The binder in this study covers a mixed surface on uL24, a protein of the large subunit of the bacterial ribosome. A patch of nonpolar side chains, drawn from short strands and neighboring loops, adjoins a small helical turn and is bordered by positively charged lysine and arginine residues.

The target sequence is: MPRFIRTKNVNEHAVKTKVKRGDEVVVLAGKEKGRRGKVVSVDSKTMKCIVEGLNEYKKHVKSQPGGQPGGIITIAMPIHLSNVMVIDKTTGKPTRVGRRWVNDRWLRYAKVSDQLIDSE

The starting binder, a 70-residue miniprotein with three helices, is: EPDQDLDNEEAVDLTTDVFGDIIEMYEEGISEKEIKRRIIEKYKNNKQFRKHYRFFMRRVKSVMEWLEEQ

Structure prediction before any mutation:
């Protein structure tokens, strides 16, 4: 008889993309084409990511009576995942990402170097 | 026609495979024309590739331009 084994982790593992927080990526299309940066966050519902230092603009926020003080904030705009490619740290080259079964879980690896991206 | 963002995970995952193929063929000295032909032949039966064909052809051009600038 088969049994269901449930994890107790909800919402924490919603990201299903090959690109994850902490990856270095290069932008291959769009406004930031040719630039590189570290992924700060990934939104798997919109298929977009925030890359440190890329696609940023400044926004002036006005003071309001009884509210927060005004100022200038920096807002990083999302970059679509279809415009980026993961950089393999071992070779410094853009790489396709595969999944490999290691220690009872799927880990990502860089196809260009056959090296794991994820930590065990 | 306006360029659209892909809205499904399978199509987004395919872009990475296509980009990798382009880079490998470029490093082998294969021309852009032949790269396009090989990409089409390889992925012609892929549902997401066929659905988003214009998107992928634009991305072939974009990646080739980037590679030539390196």
């Amino acid at each position: 008889m088969p049994r269901f084994i449930r994890t107790k982790n909800v919402n924490e593992h919603a990201v299903k993309t090959k690109v994850k927080r902490g990856d270095e990526v290069v932008v291959l299309a769009g406004k930031e084409k040719g630039r590189r940066g570290k992924v700060v966050s990934v939104d798997s519902k919109t298929m977009k990511c925030i890359v440190e230092g890329l696609n940023e603009y400044k926004k002036h926020v006005k003071s309001q009576p009884g509210g927060q003080p005004g100022g200038i904030i920096t807002i990083a705009m999302p970059i679509h995942l279809s415009n980026v490619m993961v950089i393999d740290k071992t070779t410094g080259k853009p790489t396709r990402v595969g999944r490999r079964w290691v220690n009872d879980r799927w880990l990502r690896y860089a196809k260009v170097s056959d090296q794991l991206i994820d930590s065990e | 026609e306006p360029d659209q963002d892909l809205d499904n995970e399978e199509a987004v995952d395919l872009t990475t495979d296509v980009f990798g193929d382009i880079i490998e063929m470029y490093e082998e000295g294969i021309s852009e024309k032949e790269i396009k032909r090989r990409i089409i032949e390889k992925y012609k039966n892929n549902k997401q590739f066929r659905k988003h064909y214009r998107f992928f052809m634009r991305r072939v051009k974009s990646v080739m331009e980037w590679l030539e600038e390196q």

All structures and effects described here come from computation, and none has been measured by experiment.

In the starting model, the binder's N-terminal loop lies against the target's His80 and Ser82. Its first helix runs from the target's Lys16 and Met47 across Met85 to Arg96, while its third helix covers the target's Leu28 and reaches Lys33. Each design introduces one or two mutations into the template, meaning the best binder found up to that point.

The design bearing glycine 20 to glutamate is predicted to fall far short of the template. Gly20, in the first helix, only grazes the target's Met85 and Arg96. A glutamate might seem a natural partner for the arginine, but the variant yields no reliable model of the complex. The likely explanation is that the helix lies too close to the target here to admit a long, charged side chain.

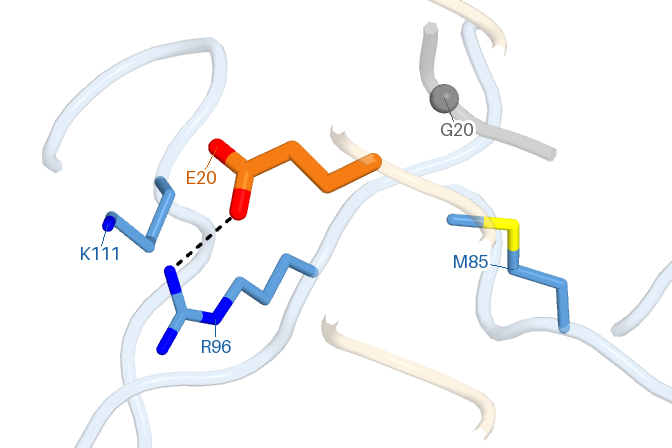
Glycine 20 to glutamate near the target's Met85, Arg96 and Lys111, with the old side chain in gray, the new one in orange and target residues in blue. Each close-up shows one of several predicted models, with close polar atoms joined by dashes; some don't hold up in repeat predictions, and the text doesn't count them.

The binder is next changed by serine 62 to tyrosine and glutamate 65 to aspartate. What follows for predicted binding is severe impairment. In the template's third helix, Ser62 hydrogen bonds to the target's Lys33 and to the backbone of Leu28, and Glu65 forms a salt bridge with Lys33. The variant cannot be placed with confidence. A bulky ring could crowd the serine's site, and a shorter acid could miss the lysine, but the two effects cannot be separated.

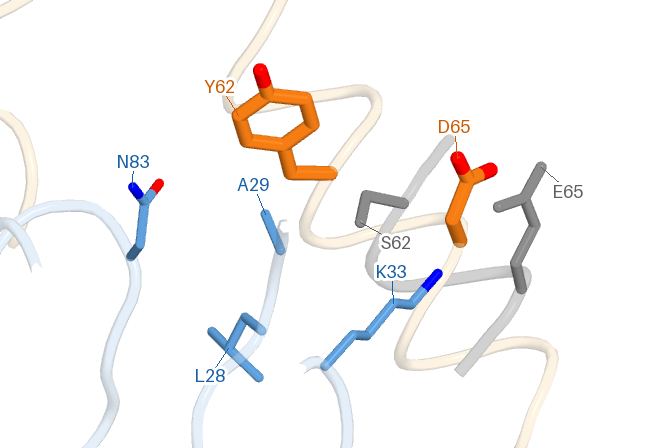
Serine 62 to tyrosine and glutamate 65 to aspartate, with the target's Leu28, Ala29, Lys33 and Asn83.

Given valine 12 to aspartate and glutamate 27 to serine, predicted binding drops sharply. Val12 of the first helix rests on the target's Met47 and Leu81, whereas Glu27 merely brushes its Lys93. No dependable binding geometry emerges. Burying a charge against nonpolar side chains is costly, so position 12 is the more plausible cause, although neither mutation is tested alone.

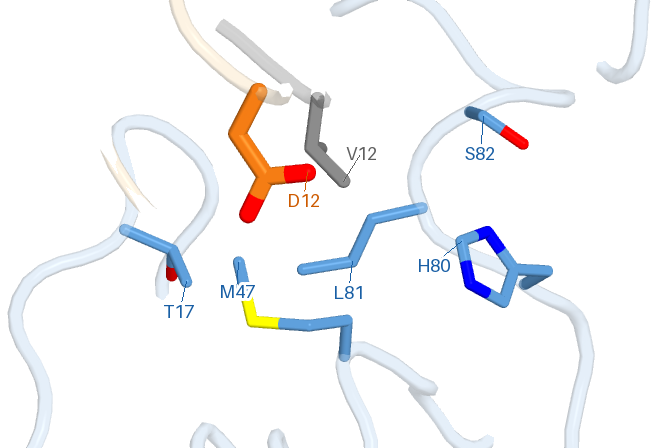
Valine 12 to aspartate, overlaid on the template's pose, with the target's Met47, Leu81 and Ser82.

Against the target, the aspartate 5 to asparagine variant is predicted to perform on par with the template. Both side chains lie against the target's His80 from the binder's N-terminal loop. The amide keeps the size and shape of the acid, which suggests that the charge contributes little in this setting. The template retains Asp5.

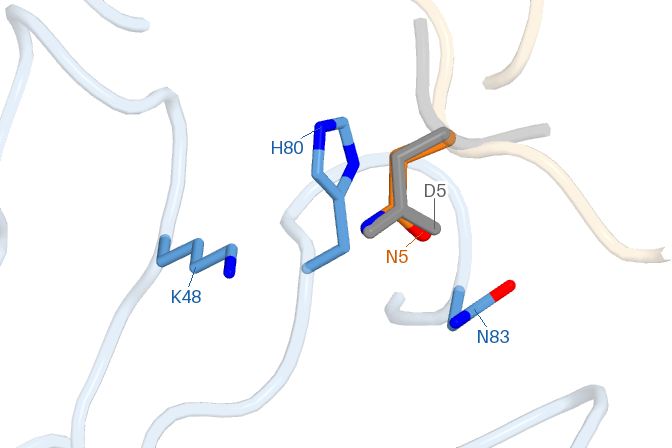
Aspartate 5 to asparagine beside the target's Lys48, His80 and Asn83.

The design bearing isoleucine 23 to valine and phenylalanine 55 to leucine underperforms the template by a wide computed margin. The binder's Ile23 sits on the target's Met85 and Pro94, while Phe55, in the third helix, has only a glancing contact with its Ser82. Both mutations shrink a hydrophobic side chain, and the position of the binder becomes uncertain. Looser packing, either at the interface or among the binder's own helices, may be responsible.

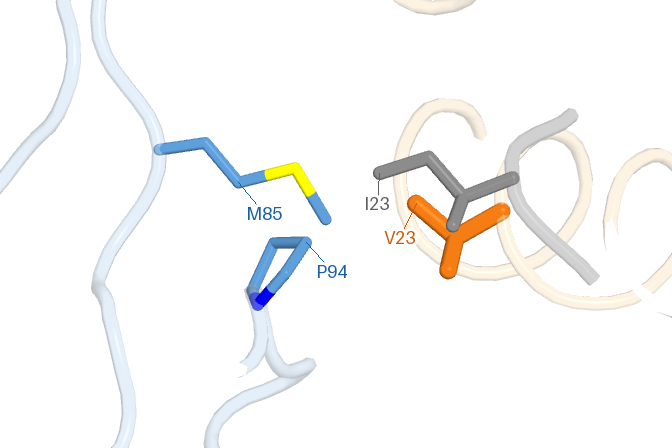
Isoleucine 23 to valine, with the target's Met85 and Pro94.

Changing glutamate 24 to proline brings a large impairment in predicted binding. The binder's Glu24 forms a salt bridge with the target's Arg96, and without it no credible complex is modelled. Proline removes the charge and also lacks the backbone amide hydrogen that a helix needs. The result may therefore reflect a distorted first helix as much as a lost ion pair.

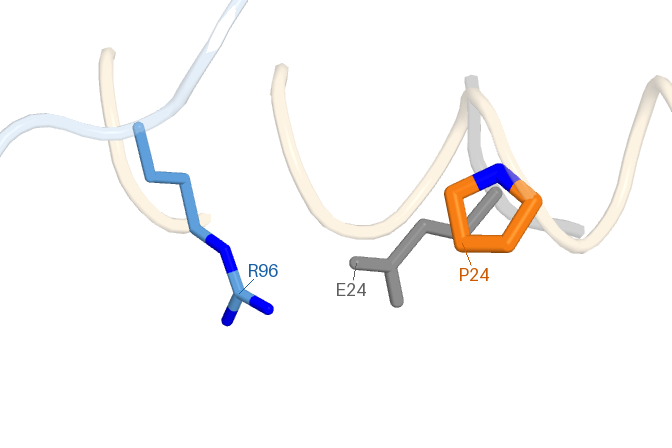
Glutamate 24 to proline near the target's Arg96.

With aspartate 5 to glutamate and threonine 15 to alanine, predicted binding drops. Glu5 keeps the contact with the target's His80 and adds a salt bridge to its Lys48. In the first helix, however, Thr15 rests on the target's Ser82, and alanine makes no lasting contact in its place. Lost packing may outweigh the new ion pair, though the longer acid could carry a cost of its own.

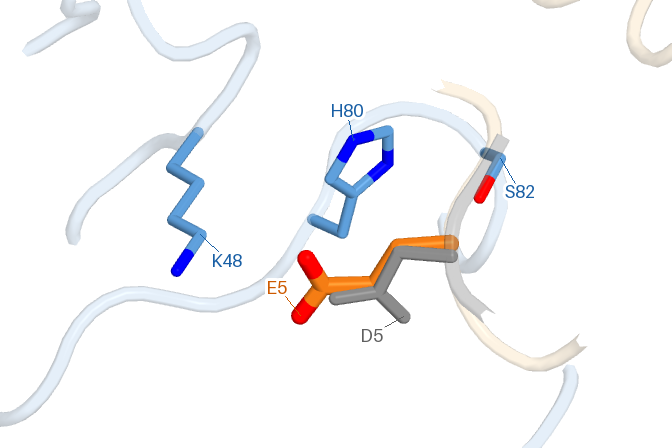
Aspartate 5 to glutamate, with the target's Lys48, His80 and Ser82.

The variant with threonine 15 to tyrosine and glutamate 65 to tryptophan is predicted to perform much worse than the template. Large aromatic rings replace both the compact side chain on the target's Ser82 and the acid paired with its Lys33. The model no longer settles on a convincing arrangement. Crowding, the loss of the charge pair, or both could account for this.

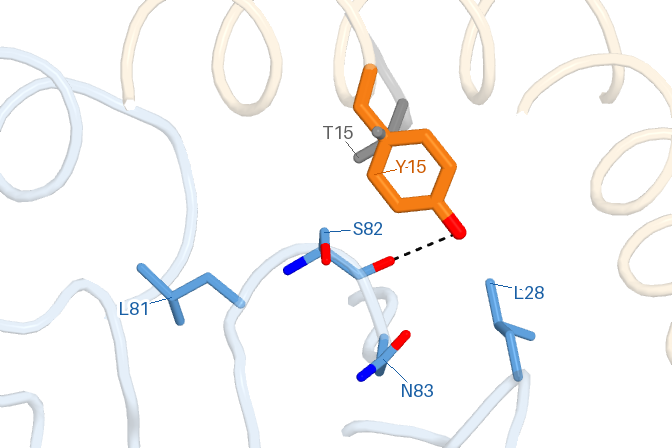
Threonine 15 to tyrosine, with the target's Leu28, Leu81, Ser82 and Asn83.

The design bearing aspartate 5 to glycine and glutamate 9 to threonine performs like the template in the prediction. Gly5 gives up the contact with the target's His80. At the start of the first helix, Glu9 lies on the target's Lys16 and Met47, whereas Thr9 only skims these residues, Ala14 and Val15. Neither original side chain appears essential, and the template is unchanged.

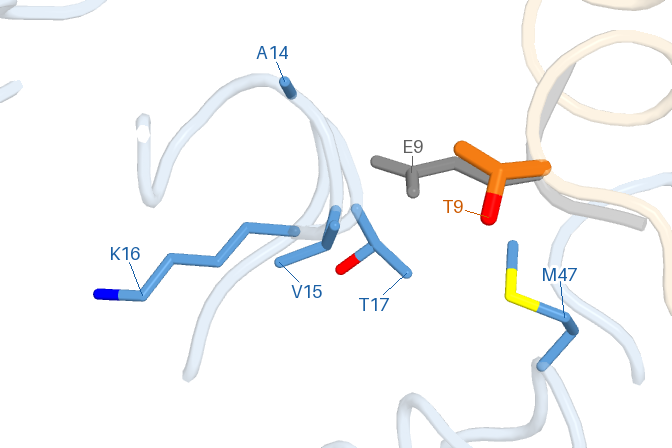
Glutamate 9 to threonine, with the target's Ala14, Val15, Lys16, Thr17 and Met47.

When the binder is changed by aspartate 5 to serine and leucine 6 to asparagine, predicted binding is greatly impaired. The binder's Leu6 packs against the target's Ser82 and makes a backbone hydrogen bond to its His80. In the variant, neither loop position stays in touch with the target. Because position 5 accepts asparagine and glycine in earlier designs, suspicion falls mainly on the loss of the leucine.

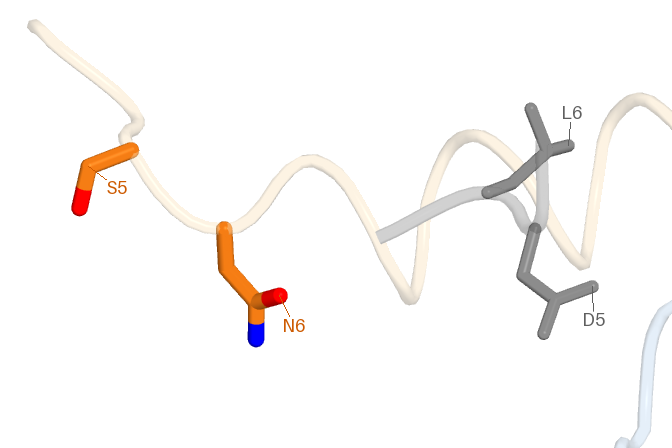
Aspartate 5 to serine and leucine 6 to asparagine, with the template overlaid on the variant's pose.

Given glycine 20 to alanine, predicted binding rises. Where glycine scarcely reaches the target, the new methyl group packs against its Arg96, and the binder's Asp17 gains a salt bridge to the same arginine. Alanine also favors a helical backbone more than glycine does. Taken with the glutamate result, this suggests a space that suits a small nonpolar group but not a long acid. This design becomes the template.

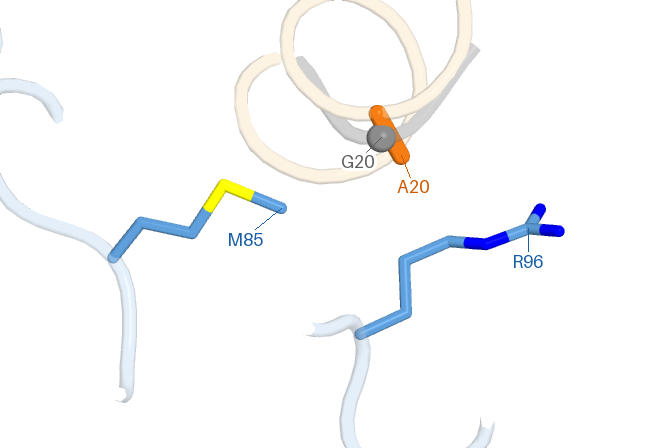
Glycine 20 to alanine, with the target's Met85 and Arg96.

The glutamate 65 to leucine variant is predicted to perform worse than the new template. Leucine cannot form the salt bridge with the target's Lys33 and makes only slight contact with it. The binder's Ser62 also loses a hydrogen bond to that lysine. Glu65 thus appears to hold the flexible lysine where the serine can engage it too.

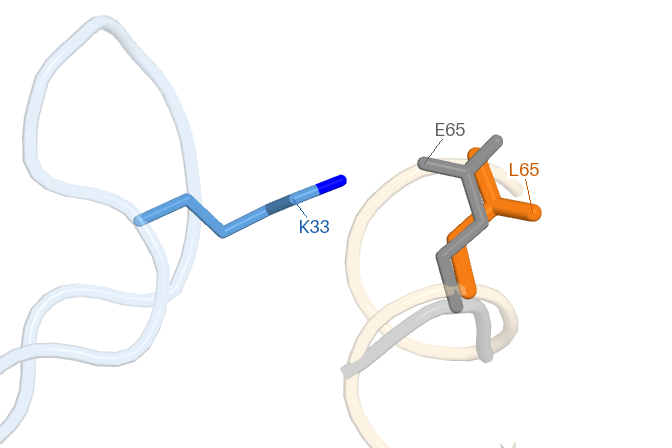
Glutamate 65 to leucine beside the target's Lys33.

The design bearing glutamate 9 to methionine and threonine 16 to glutamate is predicted to outperform the template. Met9 keeps the contact with the target's Met47 and extends to its Thr17, although the binder's Val12 no longer packs on Met47. Thr16 simply rests on the target's Arg96. Glu16 preserves that contact while adding a salt bridge to the target's Lys18 and a hydrogen bond to the backbone of Val97. Each side chain seems well matched to its surroundings, but their separate contributions are unknown. Both join Ala20 in the template.

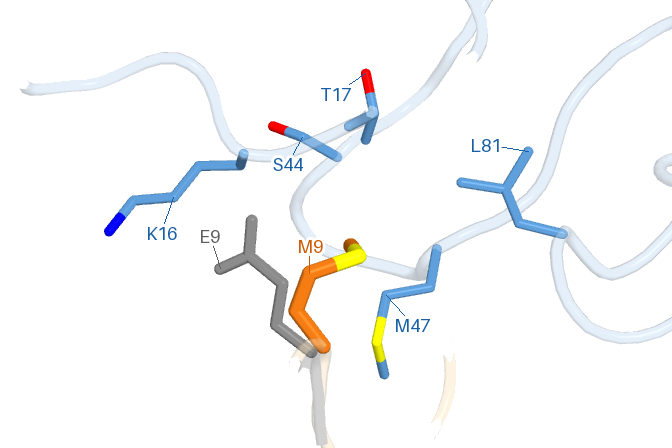
Glutamate 9 to methionine, with the target's Lys16, Thr17, Ser44, Met47 and Leu81.

The binder is then changed by aspartate 5 to glutamate and isoleucine 23 to methionine. The predicted consequence is impairment. In this template Asp5 already pairs with the target's Lys48, so glutamate adds nothing new. Ile23 rests on the target's Pro94, while Met23 also reaches its Leu28 and Met85, and the binder's Glu27 gains a salt bridge to the target's Lys93. These richer contacts do not explain the decline, and both mutations are set aside.

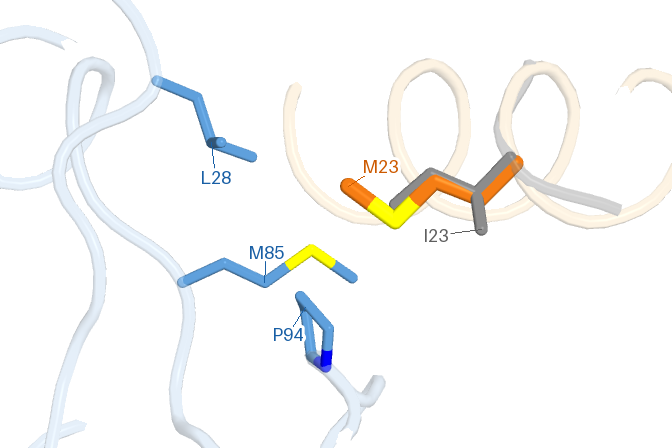
Isoleucine 23 to methionine, with the target's Leu28, Met85 and Pro94.

With methionine 9 to proline and glutamate 65 to leucine, predicted binding drops steeply. Pro9 touches the target's His13, Lys16 and Met47 but leaves Thr17. The binder's Val12 regains the target's Met47, while Glu16 stops packing on Lys18. In the third helix, the salt bridge to the target's Lys33 disappears along with the hydrogen bonds from Ser62 to that residue. Leu65 is unfavorable by itself, and proline probably adds to the harm by reseating the first helix.

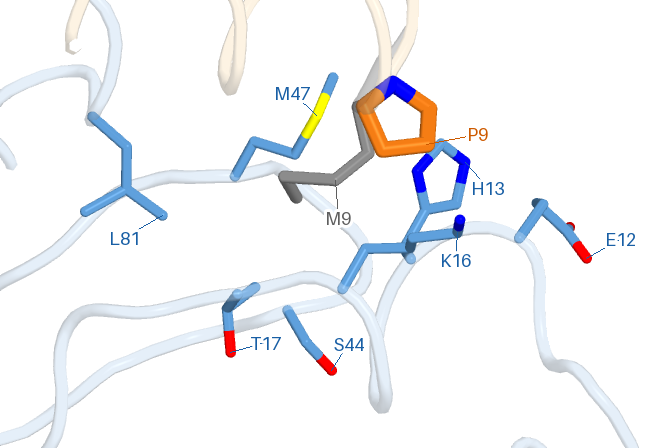
Methionine 9 to proline, with the target's His13, Lys16, Thr17 and Met47.

The phenylalanine 55 to histidine variant is computed to perform on par with the template. Either ring only grazes the target's Ser82, so a more polar one changes little at the interface, and Phe55 is kept. This tolerance hints that Val23 caused the earlier decline of the design containing Leu55, although leucine need not behave like histidine.

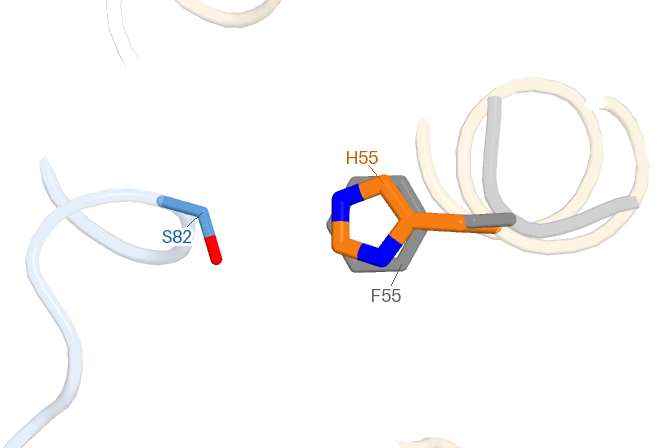
Phenylalanine 55 to histidine near the target's Ser82.

The design bearing aspartate 7 to methionine and valine 63 to phenylalanine is predicted to lag far behind the template. Asp7, in the binder's loop, hardly meets the target's Met47, but Val63 of the third helix sits directly on its Leu28. No trustworthy complex is obtained. A phenyl ring probably overfills the valine's space, though a contribution from Met7 cannot be excluded.

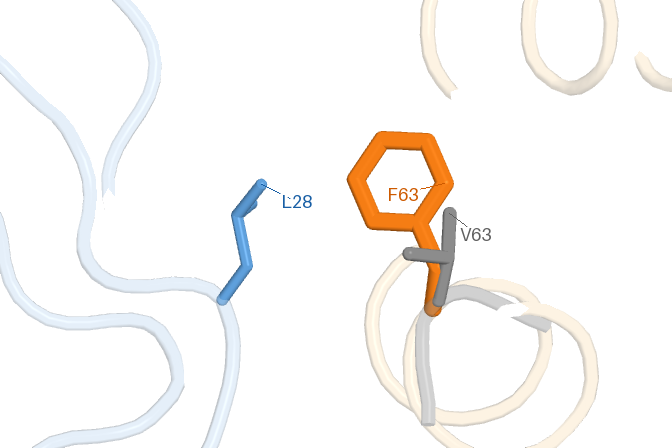
Valine 63 to phenylalanine beside the target's Leu28.

The binder is changed by leucine 6 to alanine, and a large impairment of predicted binding follows. Position 6 loses both its packing on the target's Ser82 and its backbone hydrogen bond to His80, and Asp5 loses its salt bridge to the target's Lys48. Since alanine has the same backbone groups, the leucine side chain presumably anchors the loop so that these polar contacts can form. The earlier Asn6 design supports this reading.

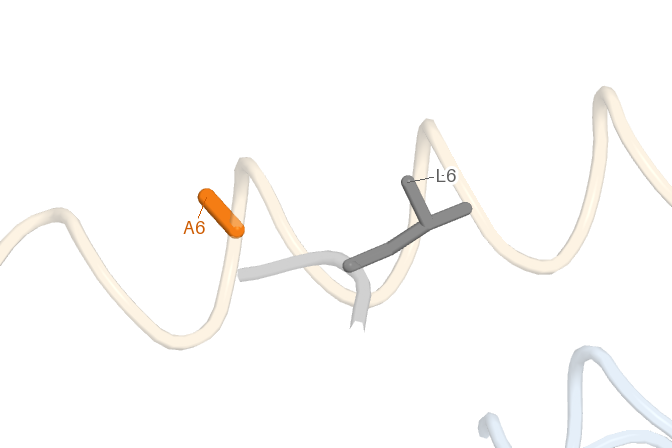
Leucine 6 to alanine, with the template overlaid on the variant's pose.

The best design overall carries glutamate 9 to methionine, threonine 16 to glutamate and glycine 20 to alanine, all in the first helix. Its complex is modelled with confidence, and its predicted binding is far better than that of the starting binder.

Its sequence is: EPDQDLDNMEAVDLTEDVFADIIEMYEEGISEKEIKRRIIEKYKNNKQFRKHYRFFMRRVKSVMEWLEEQ

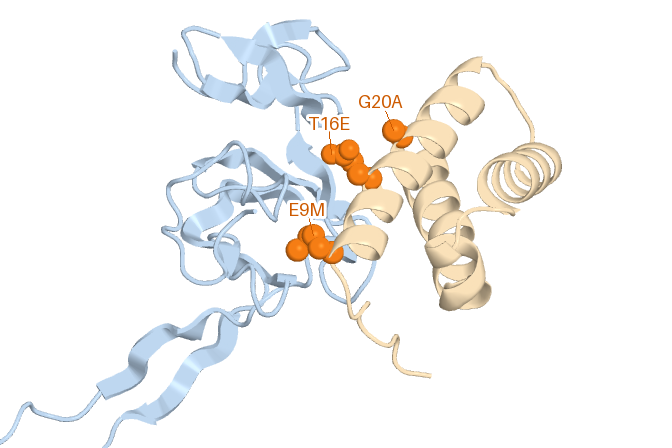
The final complex, with the target in pale blue, the binder in pale orange and the side chains that differ from the start as orange spheres.

For this target, the predictions favor closely fitted hydrophobic side chains flanked by acids. The binder's Phe19, Ile23, Val63 and Trp66 together cover the target's Val26, Leu28, Met85 and Pro94, although Phe19 and Trp66 are never varied. Leucine at binder position 6 appears to secure the loop against the target's His80 and Ser82, with Val12 and Thr15 packing nearby. A small alanine at position 20 fits against the target's Arg96. Methionine at position 9 and glutamate at position 16 are favored as a pair, reaching the target's Met47 and Lys18, respectively. The binder's Asp21 pairs with the target's Arg96, and Glu65 works with Ser62 to hold its Lys33. Positions 5 and 55 accept some substitutions with little predicted effect.

The clearest changes to avoid are trimming Leu6, placing a long acid at position 20, introducing proline at position 24 and replacing the acid at position 65 with a nonpolar residue. Paired mutations also argue, less directly, against a charge at position 12, resizing Ile23, and large rings at positions 15, 62 and 63. Added contacts alone do not ensure better predicted binding, and the favored side chains are those that suit both the space and the charge that the target presents.